Side-chain replacements in a nanobody directed at an XRE family regulator

An aspartate stands out on a loop beside an otherwise largely helical site on the target, an XRE family transcriptional regulator from Enterobacteriaceae. Variants of a nanobody against this site were compared in successive rounds, each with the best variant so far, termed the working design. All structures and effects on binding were computed, and none was measured.

Target sequence: MQLNDFLKAGGPKIRKALEQHLGISKSYLSQLATGRAAISPSRCIVIETFTDGKVSRSDMRPSDWAEIWPDYKPKNNTTVQEETD

Starting nanobody sequence: EVQLVESGGGLVQPGGSLRLSCAASGFEIELFVVSWVRQAPGKGLEWIGRIGVFGILEYNPSLQSLVTISRDNSKNTLYLQMNSLRAEDTATYYCARLDLMTGLSEYWGQGTTVTVSS

Backbone model:
Amino acid sequence: MQLNDFLKAGGPKIRKALEQHLGISKSYLSQLATGRAAISPSRCIVIETFTDGKVSRSDMRPSDWAEIWPDYKPKNNTTVQEETD
Amino acid sequence: EVQLVESGGGLVQPGGSLRLSCAASGFEIELFVVSWVRQAPGKGLEWIGRIGVFGILEYNPSLQSLVTISRDNSKNTLYLQMNSLRAEDTATYYCARLDLMTGLSEYWGQGTTVTVSS
């Protein structure tokens, strides 16, 4: 899922915890979530770990994740068809 | 003040089971990644496993069949269930809160000692 959608669903307690883990301000986290600032490769790993994989490095860096992490295999995201199980 | 306190250690016979507790204070355990680590006498640290913010478990593959990690958020407490204990499982067991940016544990408990002996 996208970082912005995760933060909207998670509420203020989860958002504050992620700010603490990243060591960043609320404003800067909003810039990362909306795409106004790039999410560094190291922060992608932190966010992926914090979210238990709900927000993946491939979600955050769709254009270059394969170049940054050549051994990474993105999980099959559930499509609408698979989510109807 | 961030604090972690392990308990439940003691003497146990080979083949026995033991459940360790890690009581957290000064933070909500459900908002952080917390790990179990052990240190056998005269040895280095050995990572046992961790529980993620949303409950995803990861284990050291060599220990996965022997241990189970769980968390009770209402008690702010992490647990380590150990089964089929062997003399080589004699160690001090620690819980630690992971700093996700560094990949290193920033807060540690004092440890609880498990001795497996006949």

Numbering ran sequentially along each chain, without an antibody scheme. In the starting model, the nanobody's CDR2 loop formed backbone hydrogen bonds with that aspartate, target Asp52. CDR1 met target Lys13, Ala17 and His21, while CDR3 lay against target His21, Leu22, Val46, Thr49 and Phe50.

Round 1 changed binder Leu31 to Tyr, Val53 to Tyr and Phe54 to Asp, with a strongly negative predicted effect. Leu31 had rested on target Lys13 and Ala17, Val53 on target Phe50, and Phe54 on a patch including target Phe6, Ile14 and Asp52. The variant could not be placed reliably. A carboxylate plausibly suited that partly hydrophobic, partly acidic patch poorly, but no replacement was tested alone.

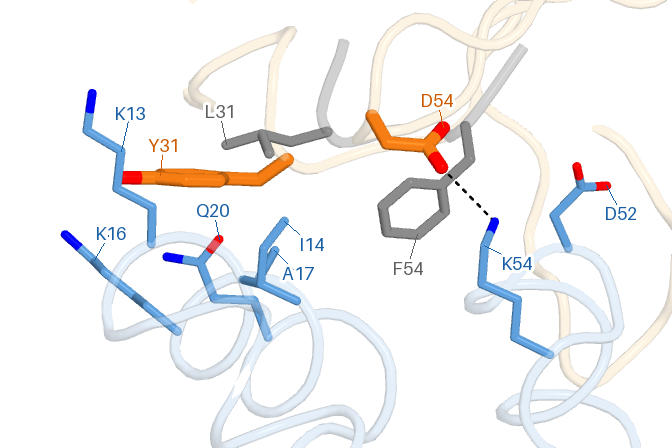
Binder Leu31 to Tyr and Phe54 to Asp near target Lys13, Ile14, Ala17 and Asp52, with old side chains gray, new ones orange and target residues blue. Dashes in these pictures mark polar contacts in a single prediction; the text counts only contacts that most of the models share.

In round 2, binder Gly52 to Val had a negative predicted effect. The glycine had only grazed target Asp52, and the variant had no dependable pose. A branched side chain may have crowded CDR2 or altered its conformation.

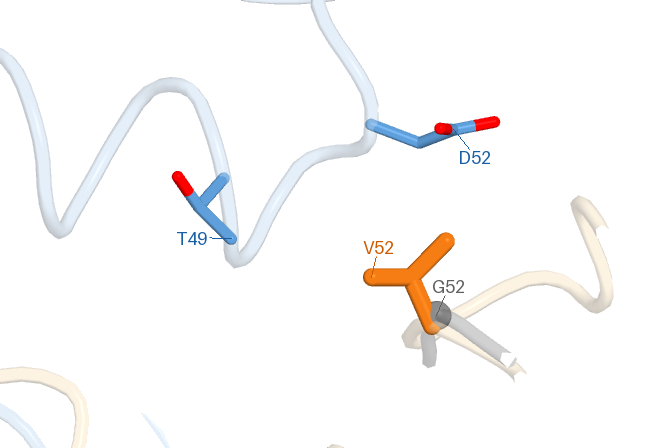
Binder Gly52 to Val, with target Thr49 and Asp52.

Round 3 tried binder Gly52 to Ile, and the predicted effect was strongly negative. The pose was again uncertain. That the larger residue fared worse than valine suggested a shortage of room at this position.

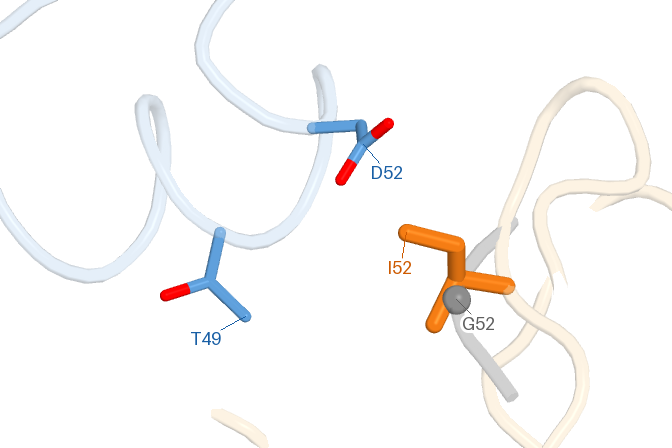
Binder Gly52 to Ile, with target Thr49 and Asp52.

For binder Phe32 to Met, in round 4, the predicted effect was negative. Both residues lay against target His21, so no lost contact explained the result. A flat aromatic ring may fit the histidine better than a flexible chain does.

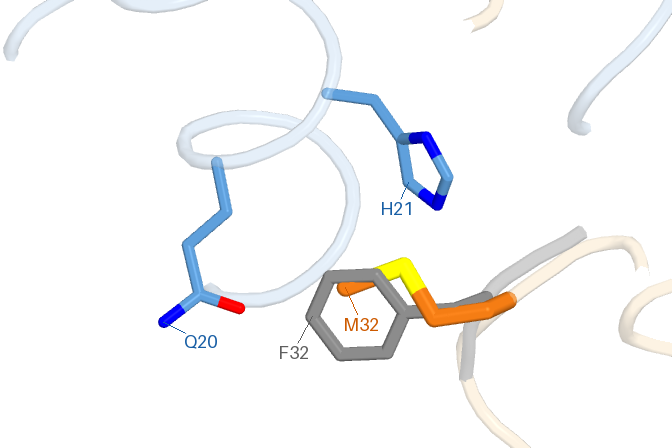
Binder Phe32 to Met beside target Gln20 and His21.

Binder Leu100 to Gln followed in round 5 and was predicted to be strongly negative. Leucine had nestled among target His21, Val46, Thr49 and Phe50, whereas the variant lacked a reliable pose. This mostly nonpolar surface probably offered an amide little compensation for shedding water.

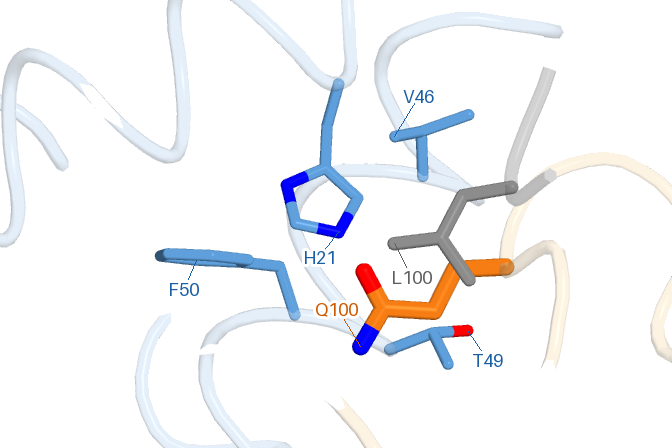
Binder Leu100 to Gln among target His21, Val46, Thr49 and Phe50.

Round 6, binder Phe54 to Ile, gave a negative predicted effect. Isoleucine kept the contacts with target Phe6, Asp52 and Lys54, including the backbone hydrogen bond, but lost target Ile14 and Thr51. It was apparently too short to span the patch covered by the ring.

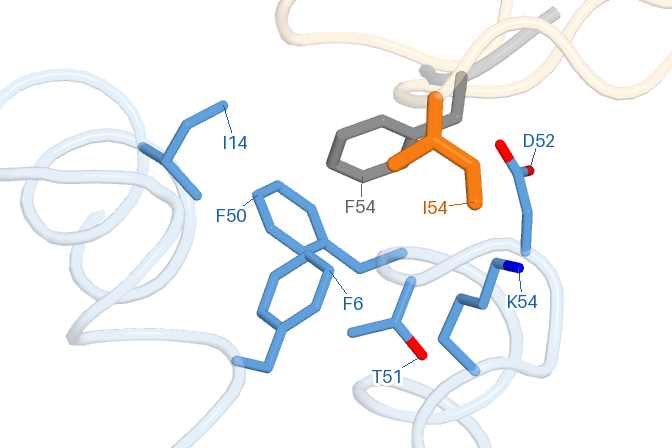
Binder Phe54 to Ile, with target Phe6, Ile14, Thr51, Asp52 and Lys54.

In round 7, the predicted effect of binder Leu100 to Tyr was negative. Leucine's fit between target His21 and the helix bearing Phe50 gave way to an uncertain pose. Tyrosine cost less than glutamine had, perhaps because its ring retained some hydrophobic character despite its different shape.

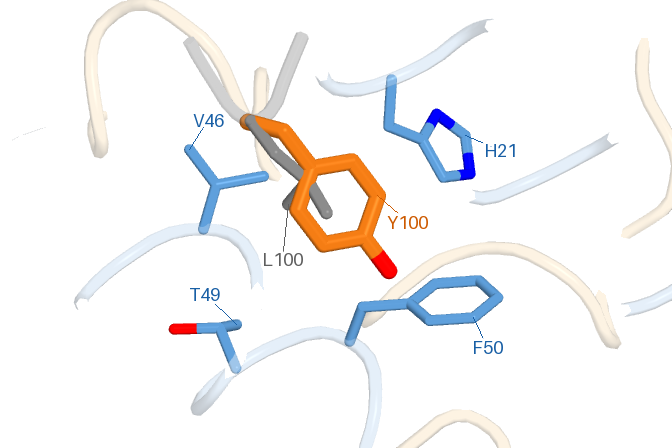
Binder Leu100 to Tyr among target His21, Val46, Thr49 and Phe50.

Round 8 changed binder Ile56 to Val, with a positive predicted effect, and this variant became the working design. Both residues touched target Asp52 and hydrogen bonded to it through the backbone. The contacts therefore did not reveal why removing one carbon helped.

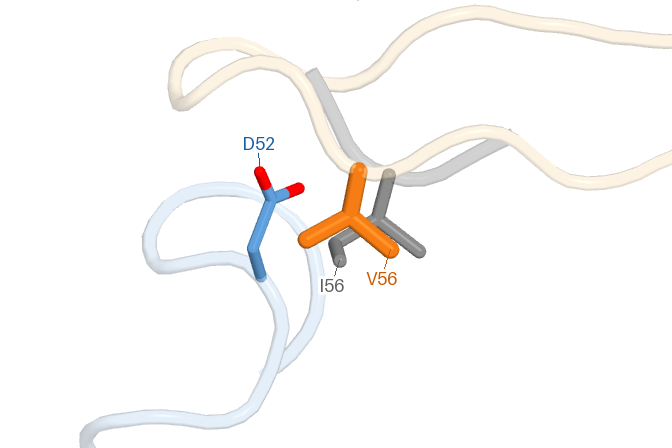
Binder Ile56 to Val beside target Asp52.

Binder Leu104 to Arg, in round 9, had a positive predicted effect and was carried forward. Neither residue made a persistent contact with the target. Any benefit was presumably indirect, possibly from placing a charged side chain where CDR3 met solvent.

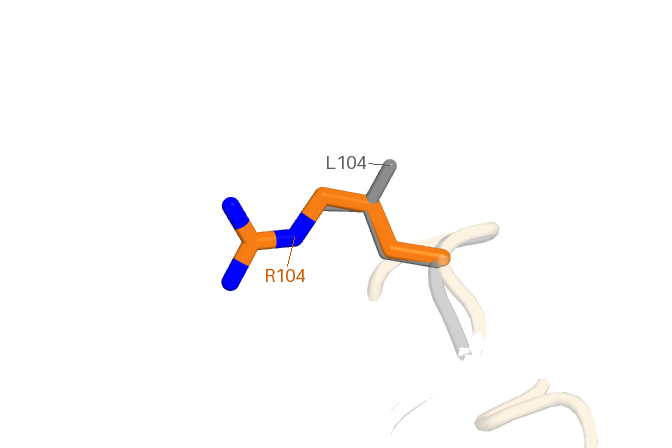
Binder Leu104 to Arg, with no target residue near enough to be drawn.

Round 10 combined binder Glu28 to Trp, Phe32 to Lys and Val33 to Tyr, and the predicted effect was strongly negative. Glu28 had formed a salt bridge with target Lys13, Phe32 had leaned on target His21, and Val33 had brushed target Thr49. No trustworthy pose emerged. Lost charge pairing, lost ring packing and added bulk could each have contributed.

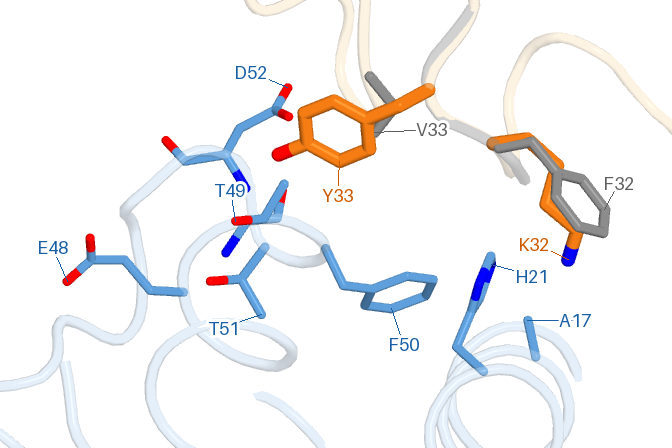
Binder Phe32 to Lys and Val33 to Tyr, laid onto the earlier design's pose, near target His21, Thr49 and Phe50.

In round 11, binder Phe32 to Tyr, Val53 to Ile and Arg104 to Leu together had a negative predicted effect. Position 32 still met target His21, and position 104 still lacked a steady partner. Position 53 kept its contact with target Phe50 and a backbone hydrogen bond to target Asp52, by then present in the working design. Binder Phe54 even gained a contact with target Phe50, so the contacts left the decline unexplained. Undoing round 9 may have played a part.

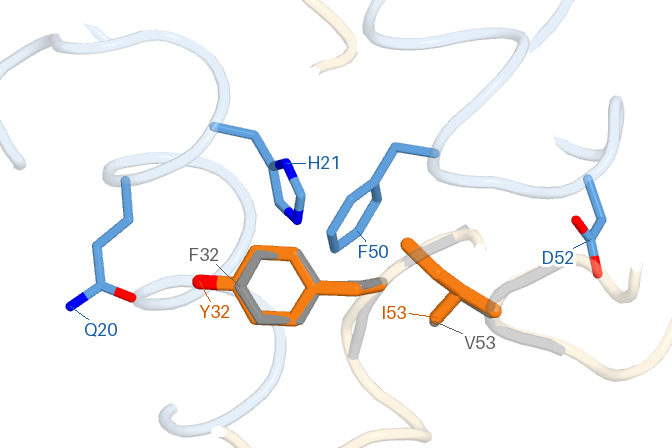
Binder Val53 to Ile and Phe32 to Tyr, with target His21, Phe50 and Asp52.

Binder Glu28 to Lys, Val53 to Leu and Leu100 to Ile made up round 12, whose predicted effect was strongly negative. The variant could not be positioned with confidence. Lysine put a like charge in place of a salt-bridge partner of target Lys13, while the other replacements reshaped two side chains that had touched target Phe50. Their contributions could not be separated.

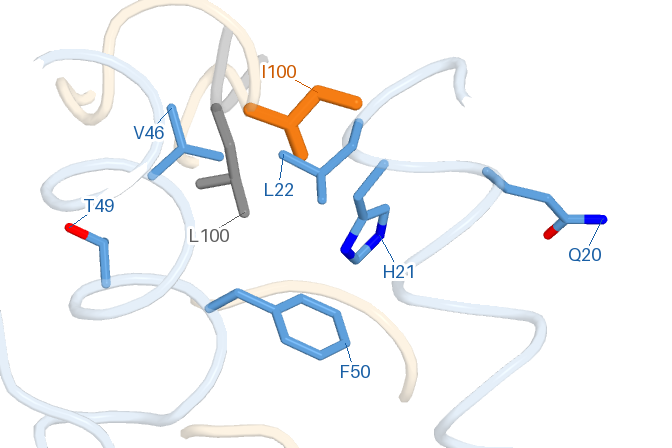
Binder Leu100 to Ile near target His21, Leu22, Val46, Thr49 and Phe50.

Round 13 combined binder Gly55 to Lys, Val56 to Lys and Glu106 to Asp; the predicted effect was positive, and all three entered the working design. Positions 55 and 56 kept their backbone hydrogen bonds to target Asp52, and Lys56 still lay against it, although close to the like charge of target Lys75. Position 106 had no lasting target contact before or after. Positive charge near the aspartate may have helped, but no new salt bridge appeared, and no single replacement could be credited.

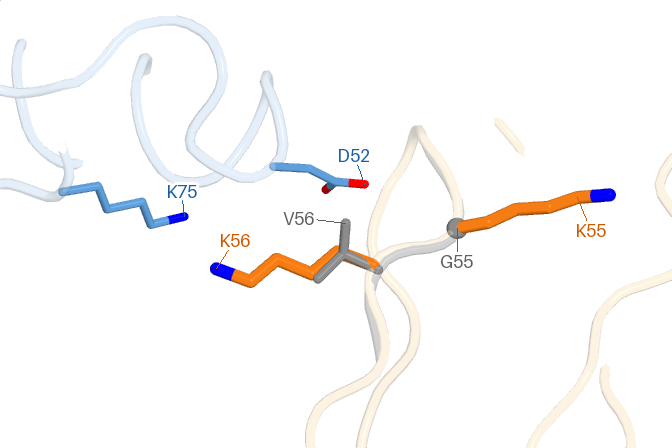
Binder Gly55 to Lys and Val56 to Lys, with target Asp52 and Lys75.

In round 14, binder Lys56 to Leu was predicted to be roughly neutral, and lysine stayed. Leucine preserved the packing and backbone bond with target Asp52 while removing the charge near target Lys75. This suggested that the charge at position 56 mattered little on balance.

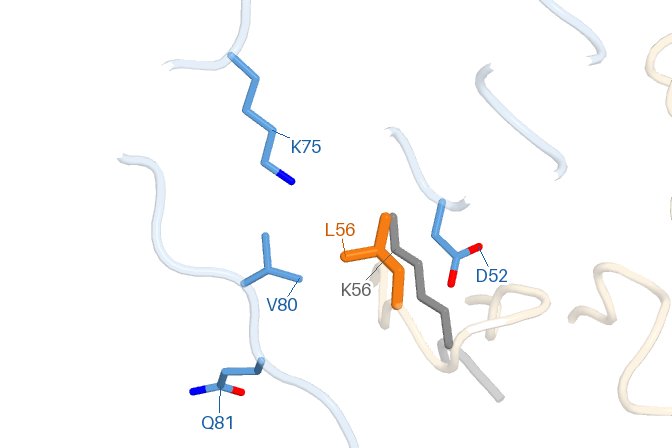
Binder Lys56 to Leu near target Asp52 and Lys75.

Round 15 changed binder Leu31 to Ser, Leu100 to Met and Met101 to Val, with a negative predicted effect. Ser31 kept the backbone bond to target His21 but lost target Lys13 and Ala17, and Met100 lost target Val46. Where Met101 had pressed against target Leu22 and Val46, valine only skimmed His21 and Val46. The combined loss of packing probably outweighed a new contact between binder Phe54 and target Phe50.

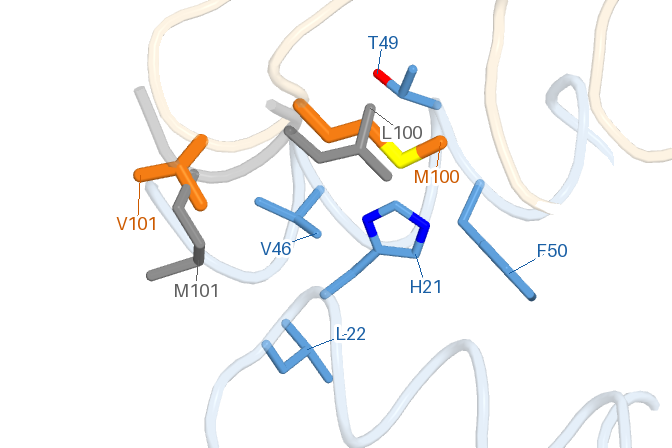
Binder Leu100 to Met and Met101 to Val, with target His21, Leu22, Val46 and Phe50.

For binder Val53 to Asn, in round 16, the predicted effect was strongly negative. Asparagine scarcely reached target Phe50 and lacked valine's backbone bond to target Asp52. The salt bridge from binder Glu30 to target Lys13 also vanished, suggesting that a polar residue here unsettled the interface beyond CDR2.

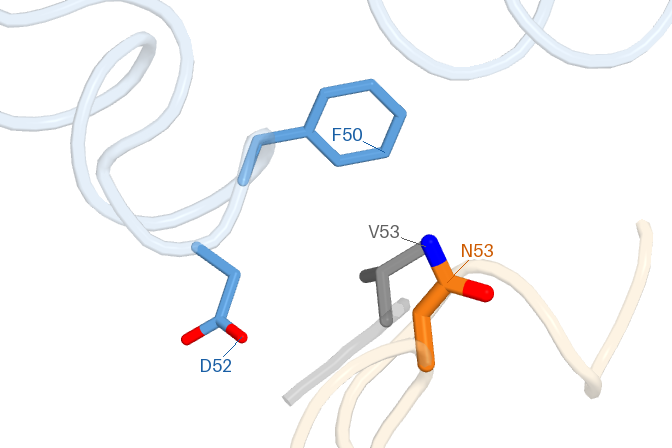
Binder Val53 to Asn beside target Phe50 and Asp52.

The best design overall was that of round 13, which differed from the start by Gly55 to Lys, Ile56 to Lys, Leu104 to Arg and Glu106 to Asp. Its predicted binding was far better than that of the starting nanobody, and its interface was modelled with confidence.

Final nanobody sequence: EVQLVESGGGLVQPGGSLRLSCAASGFEIELFVVSWVRQAPGKGLEWIGRIGVFKKLEYNPSLQSLVTISRDNSKNTLYLQMNSLRAEDTATYYCARLDLMTGRSDYWGQGTTVTVSS

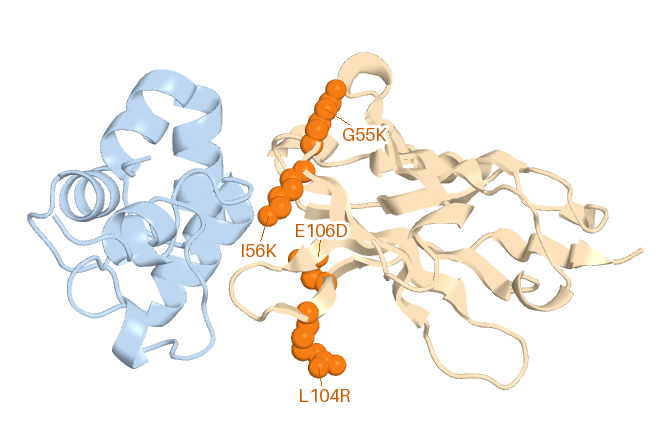
The whole final complex, with the target pale blue, the binder pale orange and side chains that differ from the start as orange spheres.

Taken together, the predictions favored a hydrophobic interface flanked by polar anchors. On the binder, this meant an aromatic Phe54 reaching target Phe6 and Ile14, a compact nonpolar Val53 on target Phe50, Leu100 between target His21, Val46 and Phe50, and the ring of Phe32 against target His21. The best design also retained the packing of binder Leu31 and Met101 and the salt bridges from Glu28 and Glu30 to target Lys13, although none of these residues was varied alone.

Target Asp52 was held by the backbone of binder positions 53 to 56, which probably explained why positions 55 and 56 accepted lysine. Away from the steady contacts, arginine was preferred to leucine at binder position 104. The replacements to avoid, according to the predictions, were branched side chains in place of binder Gly52, polar residues at positions 53 and 100, and loss of the rings at positions 32 and 54.